# Fitting a nanobody to a Sel1 repeat protein

How do you cover a patch of greasy side chains that has glutamates and an arginine scattered around it? Burying hydrocarbon pays, but stripping water from a charge is costly unless it gains a partner. That is the problem posed by the helices and adjoining loop of this site on a Sel1 repeat family protein from Parvularcula.

Target sequence: MSIETRIEEILSAERVPSADEMYRMGIEASTGVEGGGVDLVAAHKWFNLAALQGNEEAMFYRRQITEEMDSRQVAAAQRDAREWLRKHRPAVTPAA

Starting nanobody: DVQLVESGGGLVQAGGSLGLSCAASGTRMILSTVGWYRQAPGKQREMVATSDAGGNTNYADSAKGRFTISRDNAKNTVYLQMNSLKPEDTAVYYCNYIAPPVGGRRPEYWGQGTQVTVSS

Co-folded model of the target and the binder:
Amino acid sequence: MSIETRIEEILSAERVPSADEMYRMGIEASTGVEGGGVDLVAAHKWFNLAALQGNEEAMFYRRQITEEMDSRQVAAAQRDAREWLRKHRPAVTPAA
Amino acid sequence: DVQLVESGGGLVQAGGSLGLSCAASGTRMILSTVGWYRQAPGKQREMVATSDAGGNTNYADSAKGRFTISRDNAKNTVYLQMNSLKPEDTAVYYCNYIAPPVGGRRPEYWGQGTQVTVSS
């Protein structure tokens, strides 16, 4: 197995959602559509991550759901977002 | 699945008041634009009032000053208080829920409607 093939497998298995995909995940978690229950902690996490990548609508919707969350839920969402970034923060050279 | 259920319709004398409510299930209204529309016999469905996620409201000219939309996100319910009713307000009133836009689309849901009849 070549190094290039291994890298492609890792990136495919670990692919990072775009800001728009994270925004979509936040909407789905906050609305509970398609058989999932409402999970405002997950929604806040995804909106936070989307906002960090420039999605301004995510900043607006994060503020709206925060009004329905207690401080413990917000802290959990913030902690989950930091952990997600730690796990998906590539130490990468762009030409590789 | 998303369902919207209106209630509160009925027969009322001109000058009277009536409160409508719309309970949603299968989704949360917190991020959506919610609204009330009506359709009188022989007419097109028209907007009456809307409330967006940021708390901004809009009213049709025919409703301003007489009707009030409100929402309770915790109860997942939107309300329409109708005062100073006129026979012209007679219509089927529909609850409407428009989800936030995702990928250029915004899912839209409607209730089955509740009849409001205002007698002279």

Every structure here is modeled, and every verdict on binding is a prediction drawn from those models, with nothing measured. Residues are numbered sequentially along each chain, without an antibody numbering scheme. Each mutant is built on and compared with the reference, the best design so far.

## CDR1 and the helical face

The first mutation is R28→D. The binder's R28 shares a backbone hydrogen bond with target T31, rests on T31 and V38, and forms a salt bridge with E68. The mutant is predicted to bind more weakly, and its placement is uncertain. Aspartate probably suffers from facing a like charge on E68.

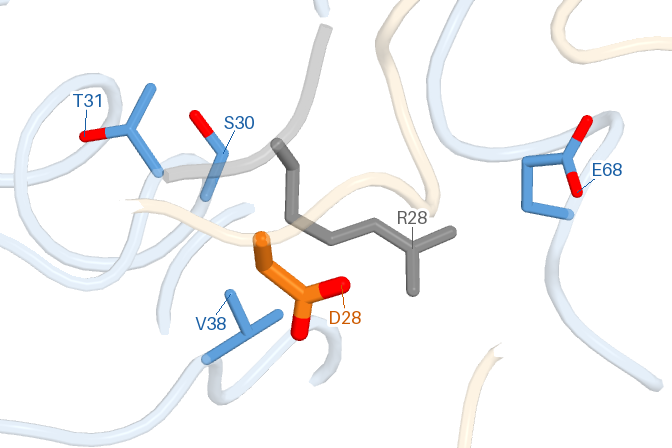
R28→D near target T31, V38 and E68, with the old side chain gray, the new one orange and target residues blue. Only one of the repeated predictions is pictured each time, with dashes for its possible hydrogen bonds; the description keeps to bonds found in a majority of the models.

Next come L31→I and P100→E. Binder L31 lies against target F47, Y61 and I65, and P100 against target I27 and Y61. The pair ranks lower, with no reliable pose. A charge on that nonpolar patch is a plausible culprit, but neither mutation is tested alone.

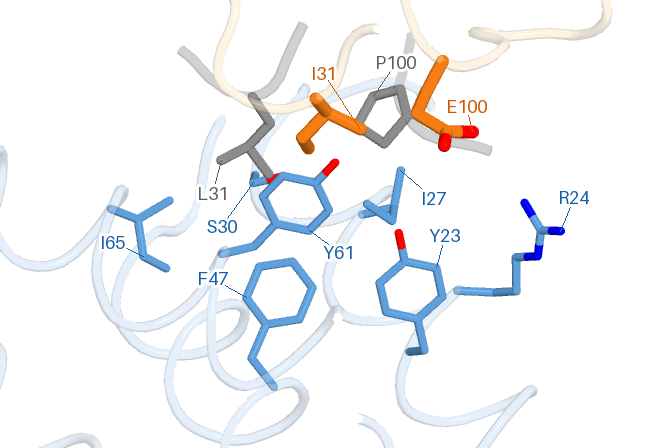
L31→I and P100→E near target I27, F47, Y61 and I65.

L31→K alters the same leucine, while Y97→N replaces a CDR3 residue with no lasting target contact. Together they are predicted to diminish binding, and the model cannot settle on a complex. Lysine may be hard to bury, or Y97 may support its own loop.

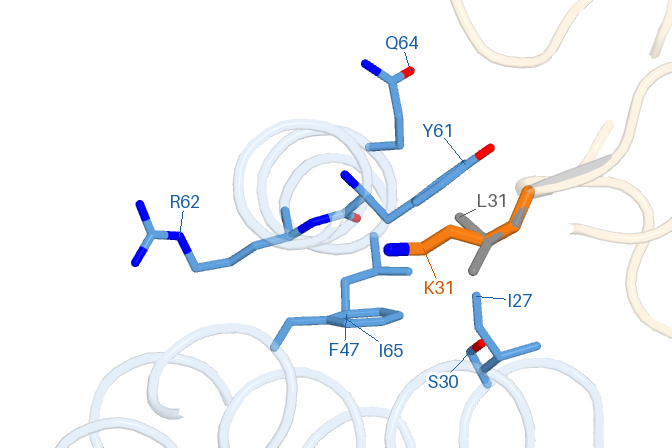
L31→K laid onto the reference pose, near target F47, Y61 and I65.

S32→I changes a serine that has no steady hold on the target. It is predicted to boost binding greatly and becomes the reference. The isoleucine meets target T31, and other contacts appear: binder I30 with target L40, binder L31 with target Q64, and framework N73 with target E68. The benefit may come from reseating CDR1 as a whole.

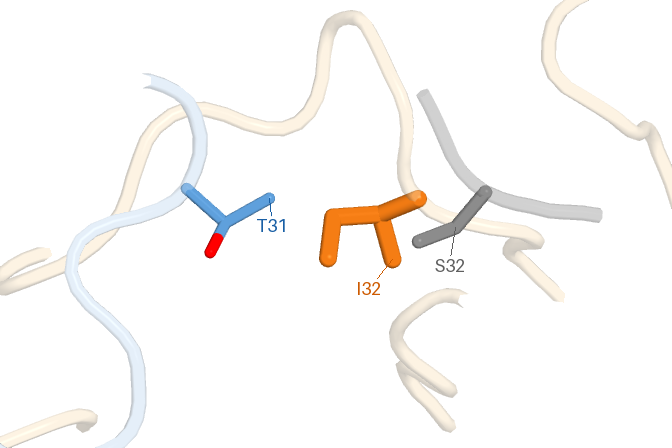
S32→I beside target T31.

## The CDR3 side and the rim

R28→Y is paired with V102→A. In this reference, R28 holds target T31 by the backbone and leans on V38, while V102 covers target R24 and I27. The mutant ranks far lower. Tyrosine keeps the old contacts, reaches target L40 and hydrogen-bonds to E68, but alanine trades target I27 for Y23, and binder I30 and N73 lose their recent gains. Those losses may outweigh the new bond.

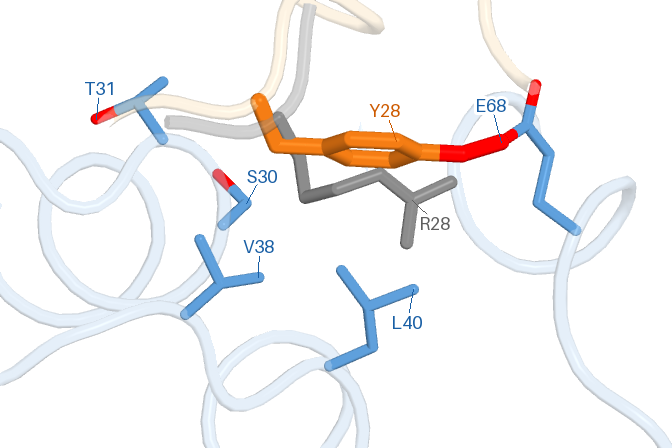
R28→Y among target T31, V38, L40 and E68.

R105→V removes an arginine that pairs with E34 in the target's loop. Predicted binding is much weaker. Valine finds no steady partner, so the missing salt bridge may matter in this background, though a change in loop shape could too.

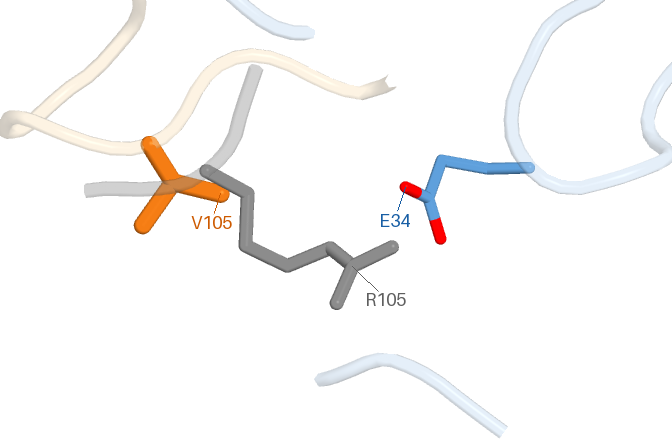
R105→V near target E34.

P107→S replaces a proline resting on target V33. The change is predicted to be neutral, and the reference stays. Serine only grazes target V33 and E34, suggesting that the proline's contact is worth little.

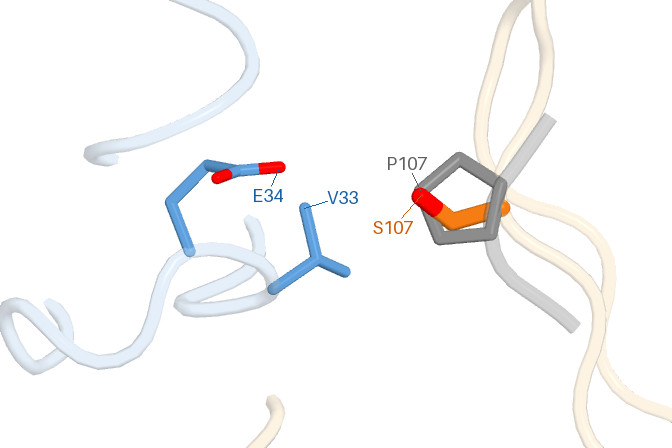
P107→S near target V33 and E34.

T27→H, P107→I and Y109→K arrive together. Binder T27 hydrogen-bonds to the backbone of target T31, and the other two touch target V33. The trio ranks far lower and yields no trustworthy complex. Losing the hydrogen bond or the aromatic cover on V33 could each be responsible.

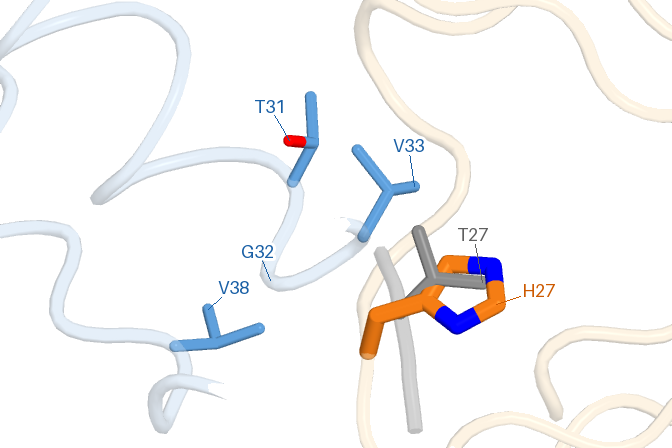
T27→H near target T31, G32, V33 and V38.

In CDR2, G54→I adds a side chain where glycine just brushes target F60 and Q64. This is predicted to be strongly deleterious. Isoleucine does reach F60, and binder R28 bridges to target E68, but the contacts that I30, L31 and N73 gained with S32→I vanish. The bulk seems to shift the nanobody on its site.

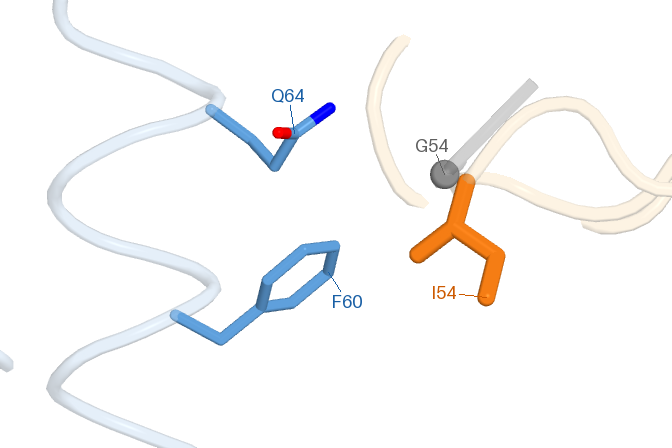
G54→I near target F60 and Q64.

G26→L changes a glycine skimming target T31 and G32, and Y109→N changes the tyrosine on target V33. The mutant is predicted to bind far more weakly, with no dependable pose. CDR1 may need glycine's flexibility, or V33 may need the ring.

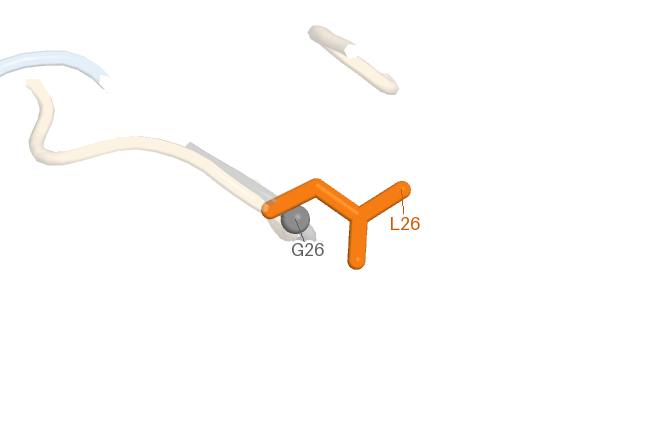
G26→L laid onto the reference pose, with no target residue close enough to draw.

R28→L, V102→K and Y109→F alter the residues on target T31 and V38, on R24 and I27, and on V33, respectively. The combination ranks much lower and cannot be placed with confidence. Lysine near the positive R24 is one suspect among the three.

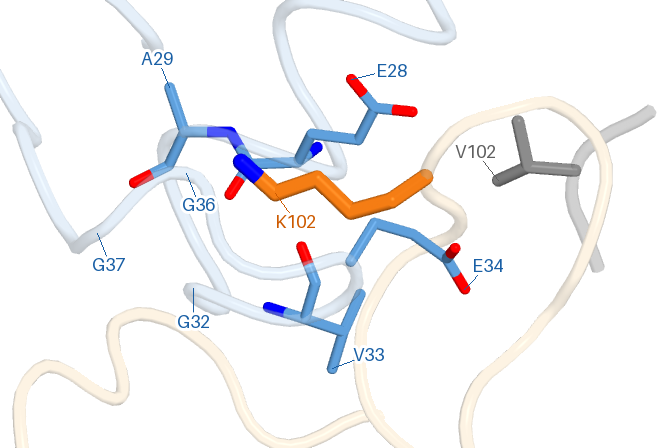
V102→K laid onto the reference pose, near target E28, V33 and E34.

## The nonpolar patches under CDR1 and CDR3

The next mutant carries L31→I, V102→M and P107→I. The old residues touch target F47, Y61, Q64 and I65; R24 and I27; and V33, in that order. It is predicted to bind more tightly, and all three mutations enter the reference. Binder I31 keeps F47 and Y61 but swaps Q64 and I65 for target I27 and T31. M102 extends to target E28, I107 adds target E34, and binder R28 regains its bridge to E68. Better-fitting nonpolar shapes probably help, though the credit cannot be divided.

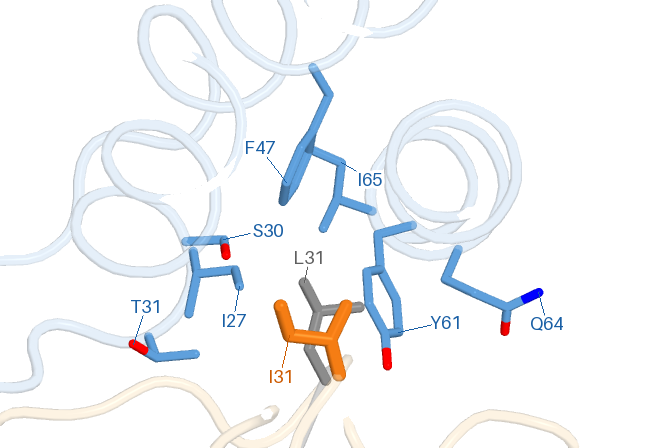
L31→I among target I27, T31, F47 and Y61.

I30→E, I31→W and R105→H follow. Binder I30 sits among target L40, Q64, I65 and E68, I31 occupies the patch just described, and R105 pairs with target E34. This set is predicted to diminish binding sharply, and no convincing pose emerges. Glutamate beside E68 and a bulky indole in a tight space both look costly.

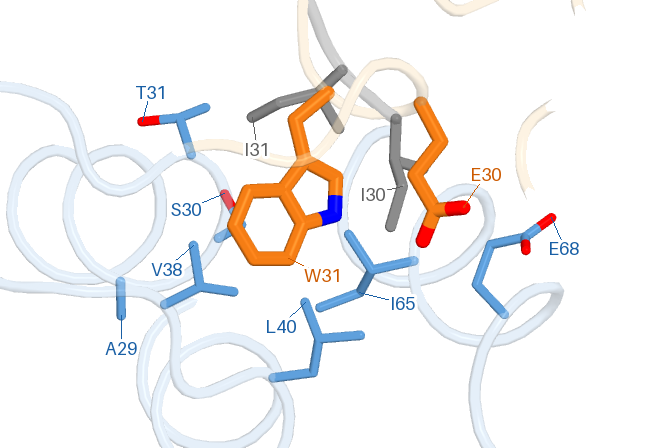
I31→W and I30→E laid onto the reference pose, near target T31, L40, I65 and E68.

P101→L and M102→L change a proline lightly touching target Y23 and I27 and the methionine across target R24, I27 and E28. The mutant ranks far lower, its position unresolved. As the second swap is conservative, the proline may have been holding CDR3 in shape.

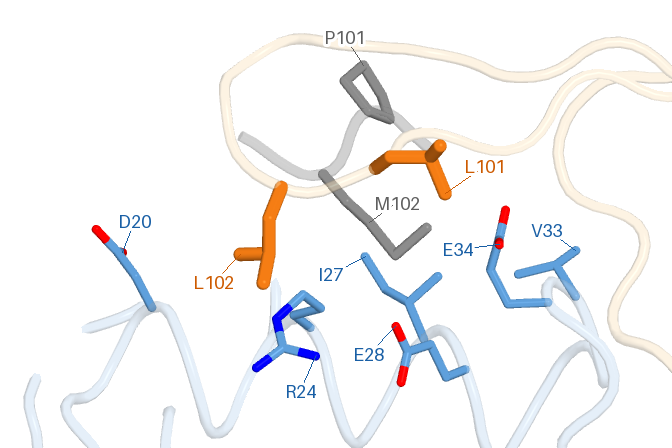
M102→L and P101→L laid onto the reference pose, near target R24, I27 and E28.

I30→V, I32→L and I107→F vary the isoleucines on the target's L40 patch, on its T31, and on its V33 and E34. They are predicted to be deleterious together. Leucine and phenylalanine keep the same partners, but valine falls short of L40, and binder R28 loses its backbone bond to target T31. CDR1 appears sensitive to small changes in shape.

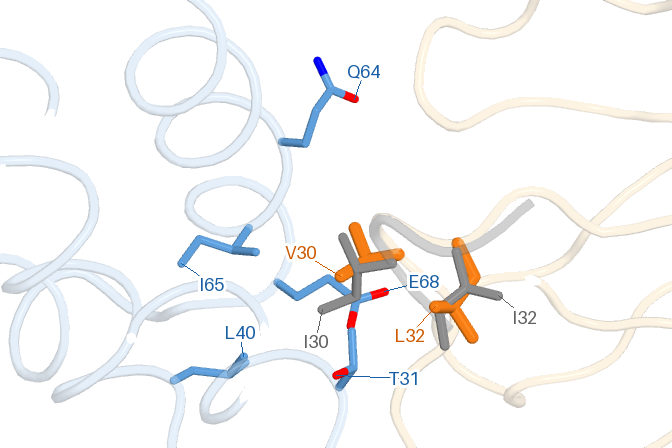
I30→V and I32→L near target T31, L40, I65 and E68.

I30→P and Y109→D again change the residues against target L40 and V33. Much weaker binding is predicted, without a credible pose. Proline could distort CDR1, and aspartate brings negative charge toward a loop that already carries target E34.

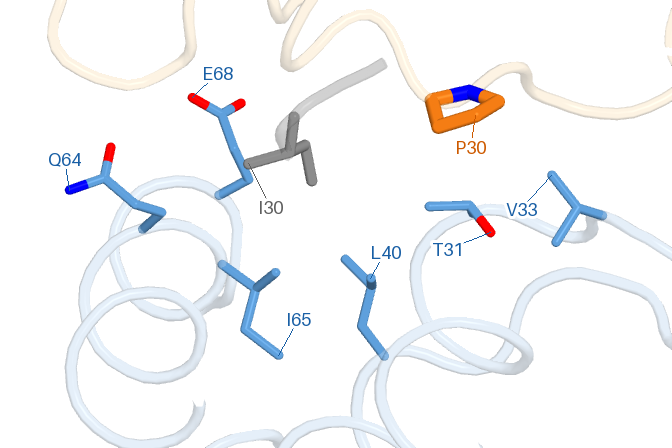
I30→P laid onto the reference pose, near target L40, Q64, I65 and E68.

R105→I and Y109→F replace the partners of target E34 and V33. The mutant ranks about level with the reference, which is kept. Phenylalanine still covers V33, so the hydroxyl seems dispensable. Isoleucine makes no steady contact, so the salt bridge is apparently not essential here. The contacts do not explain the contrast with R105→V.

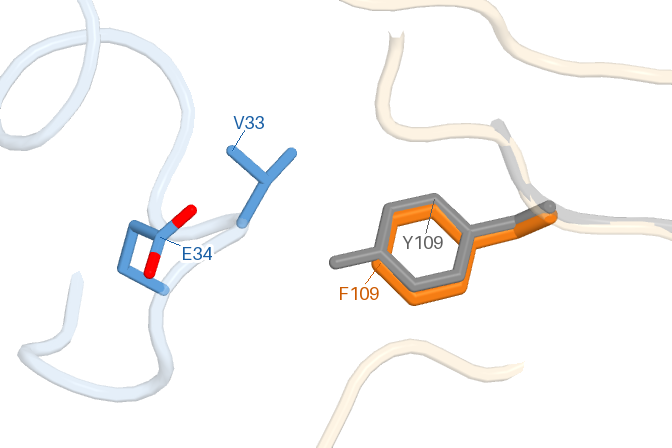
Y109→F near target V33 and E34.

I31→L and M102→V restore the starting residues over the target's Y61 and R24 patches, while E108→Q changes a residue with no stable target contact. The result ranks lower. Leucine moves off target I27 and T31 toward S30, Q64 and I65, valine misses target E28, and the bridge from binder R28 to E68 goes. Glutamine stays unengaged, so the reversions are the likelier cause.

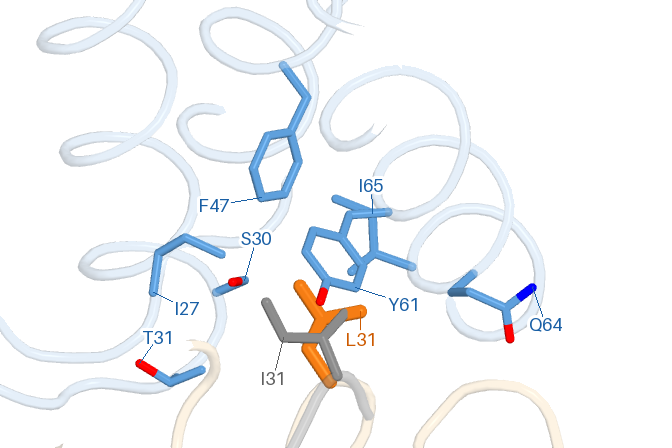
I31→L among target I27, S30, F47, Y61 and I65.

I32→S and M102→I change the residues on target T31 and on target R24, I27 and E28. This pair is predicted to be beneficial and becomes the reference. Serine only brushes T31, and isoleucine keeps R24 and I27. Binder R28 loses its salt bridge, while the backbone of framework A74 gains a hydrogen bond to target E68. The earlier value of I32 may have depended on its neighbors, or I102 may more than cover its loss.

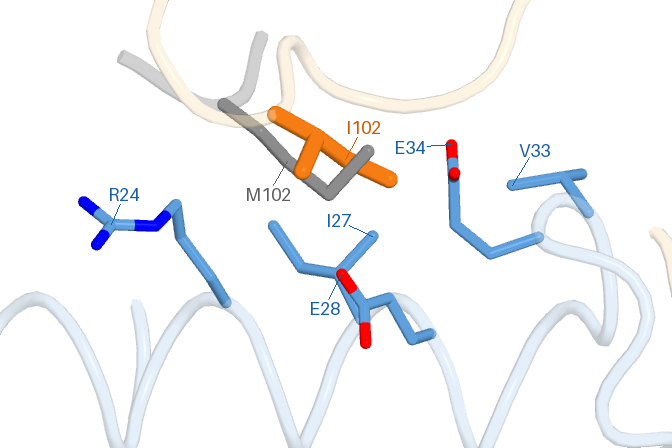
M102→I near target R24, I27 and E28.

## What this target wants

That last mutant is the best overall and ranks far above the start, with a confidently modeled interface. Its net mutations are L31→I, V102→I and P107→I.

Final nanobody: DVQLVESGGGLVQAGGSLGLSCAASGTRMIISTVGWYRQAPGKQREMVATSDAGGNTNYADSAKGRFTISRDNAKNTVYLQMNSLKPEDTAVYYCNYIAPPIGGRRIEYWGQGTQVTVSS

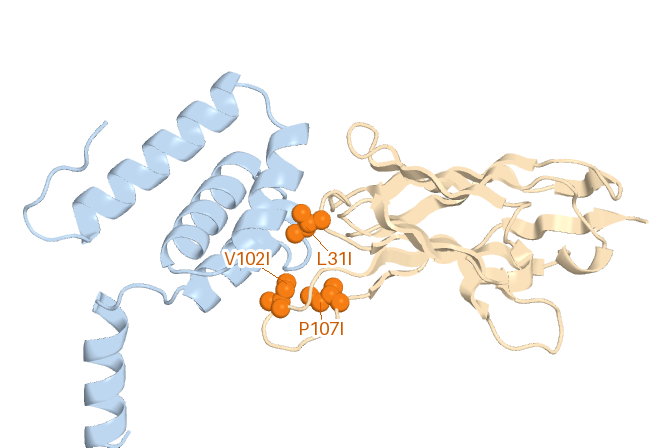
The final complex, with the target pale blue, the binder pale orange and side chains that differ from the start as orange spheres.

The predictions favor medium-sized, branched nonpolar side chains on the helices: binder I30 against target L40 and I65, I31 against target I27, T31 and Y61, and I102 against target R24 and I27, with P100 alongside. Binder T27 and R28 anchor CDR1 through hydrogen bonds to the backbone of target T31. On the target's loop, V33 is suited by isoleucine at binder position 107 and an aromatic ring at 109. Salt bridges to target E34 and E68 appear negotiable, although arginine remains the safer choice at binder positions 105 and 28.

The models argue against acid at binder position 28 and bulk at 54. With less certainty, since these mutations came in groups, they also disfavor charges at 30, 31, 100, 102 and 109, and replacing G26 or P101. An added contact is expected to help only if the rest of the interface stays seated.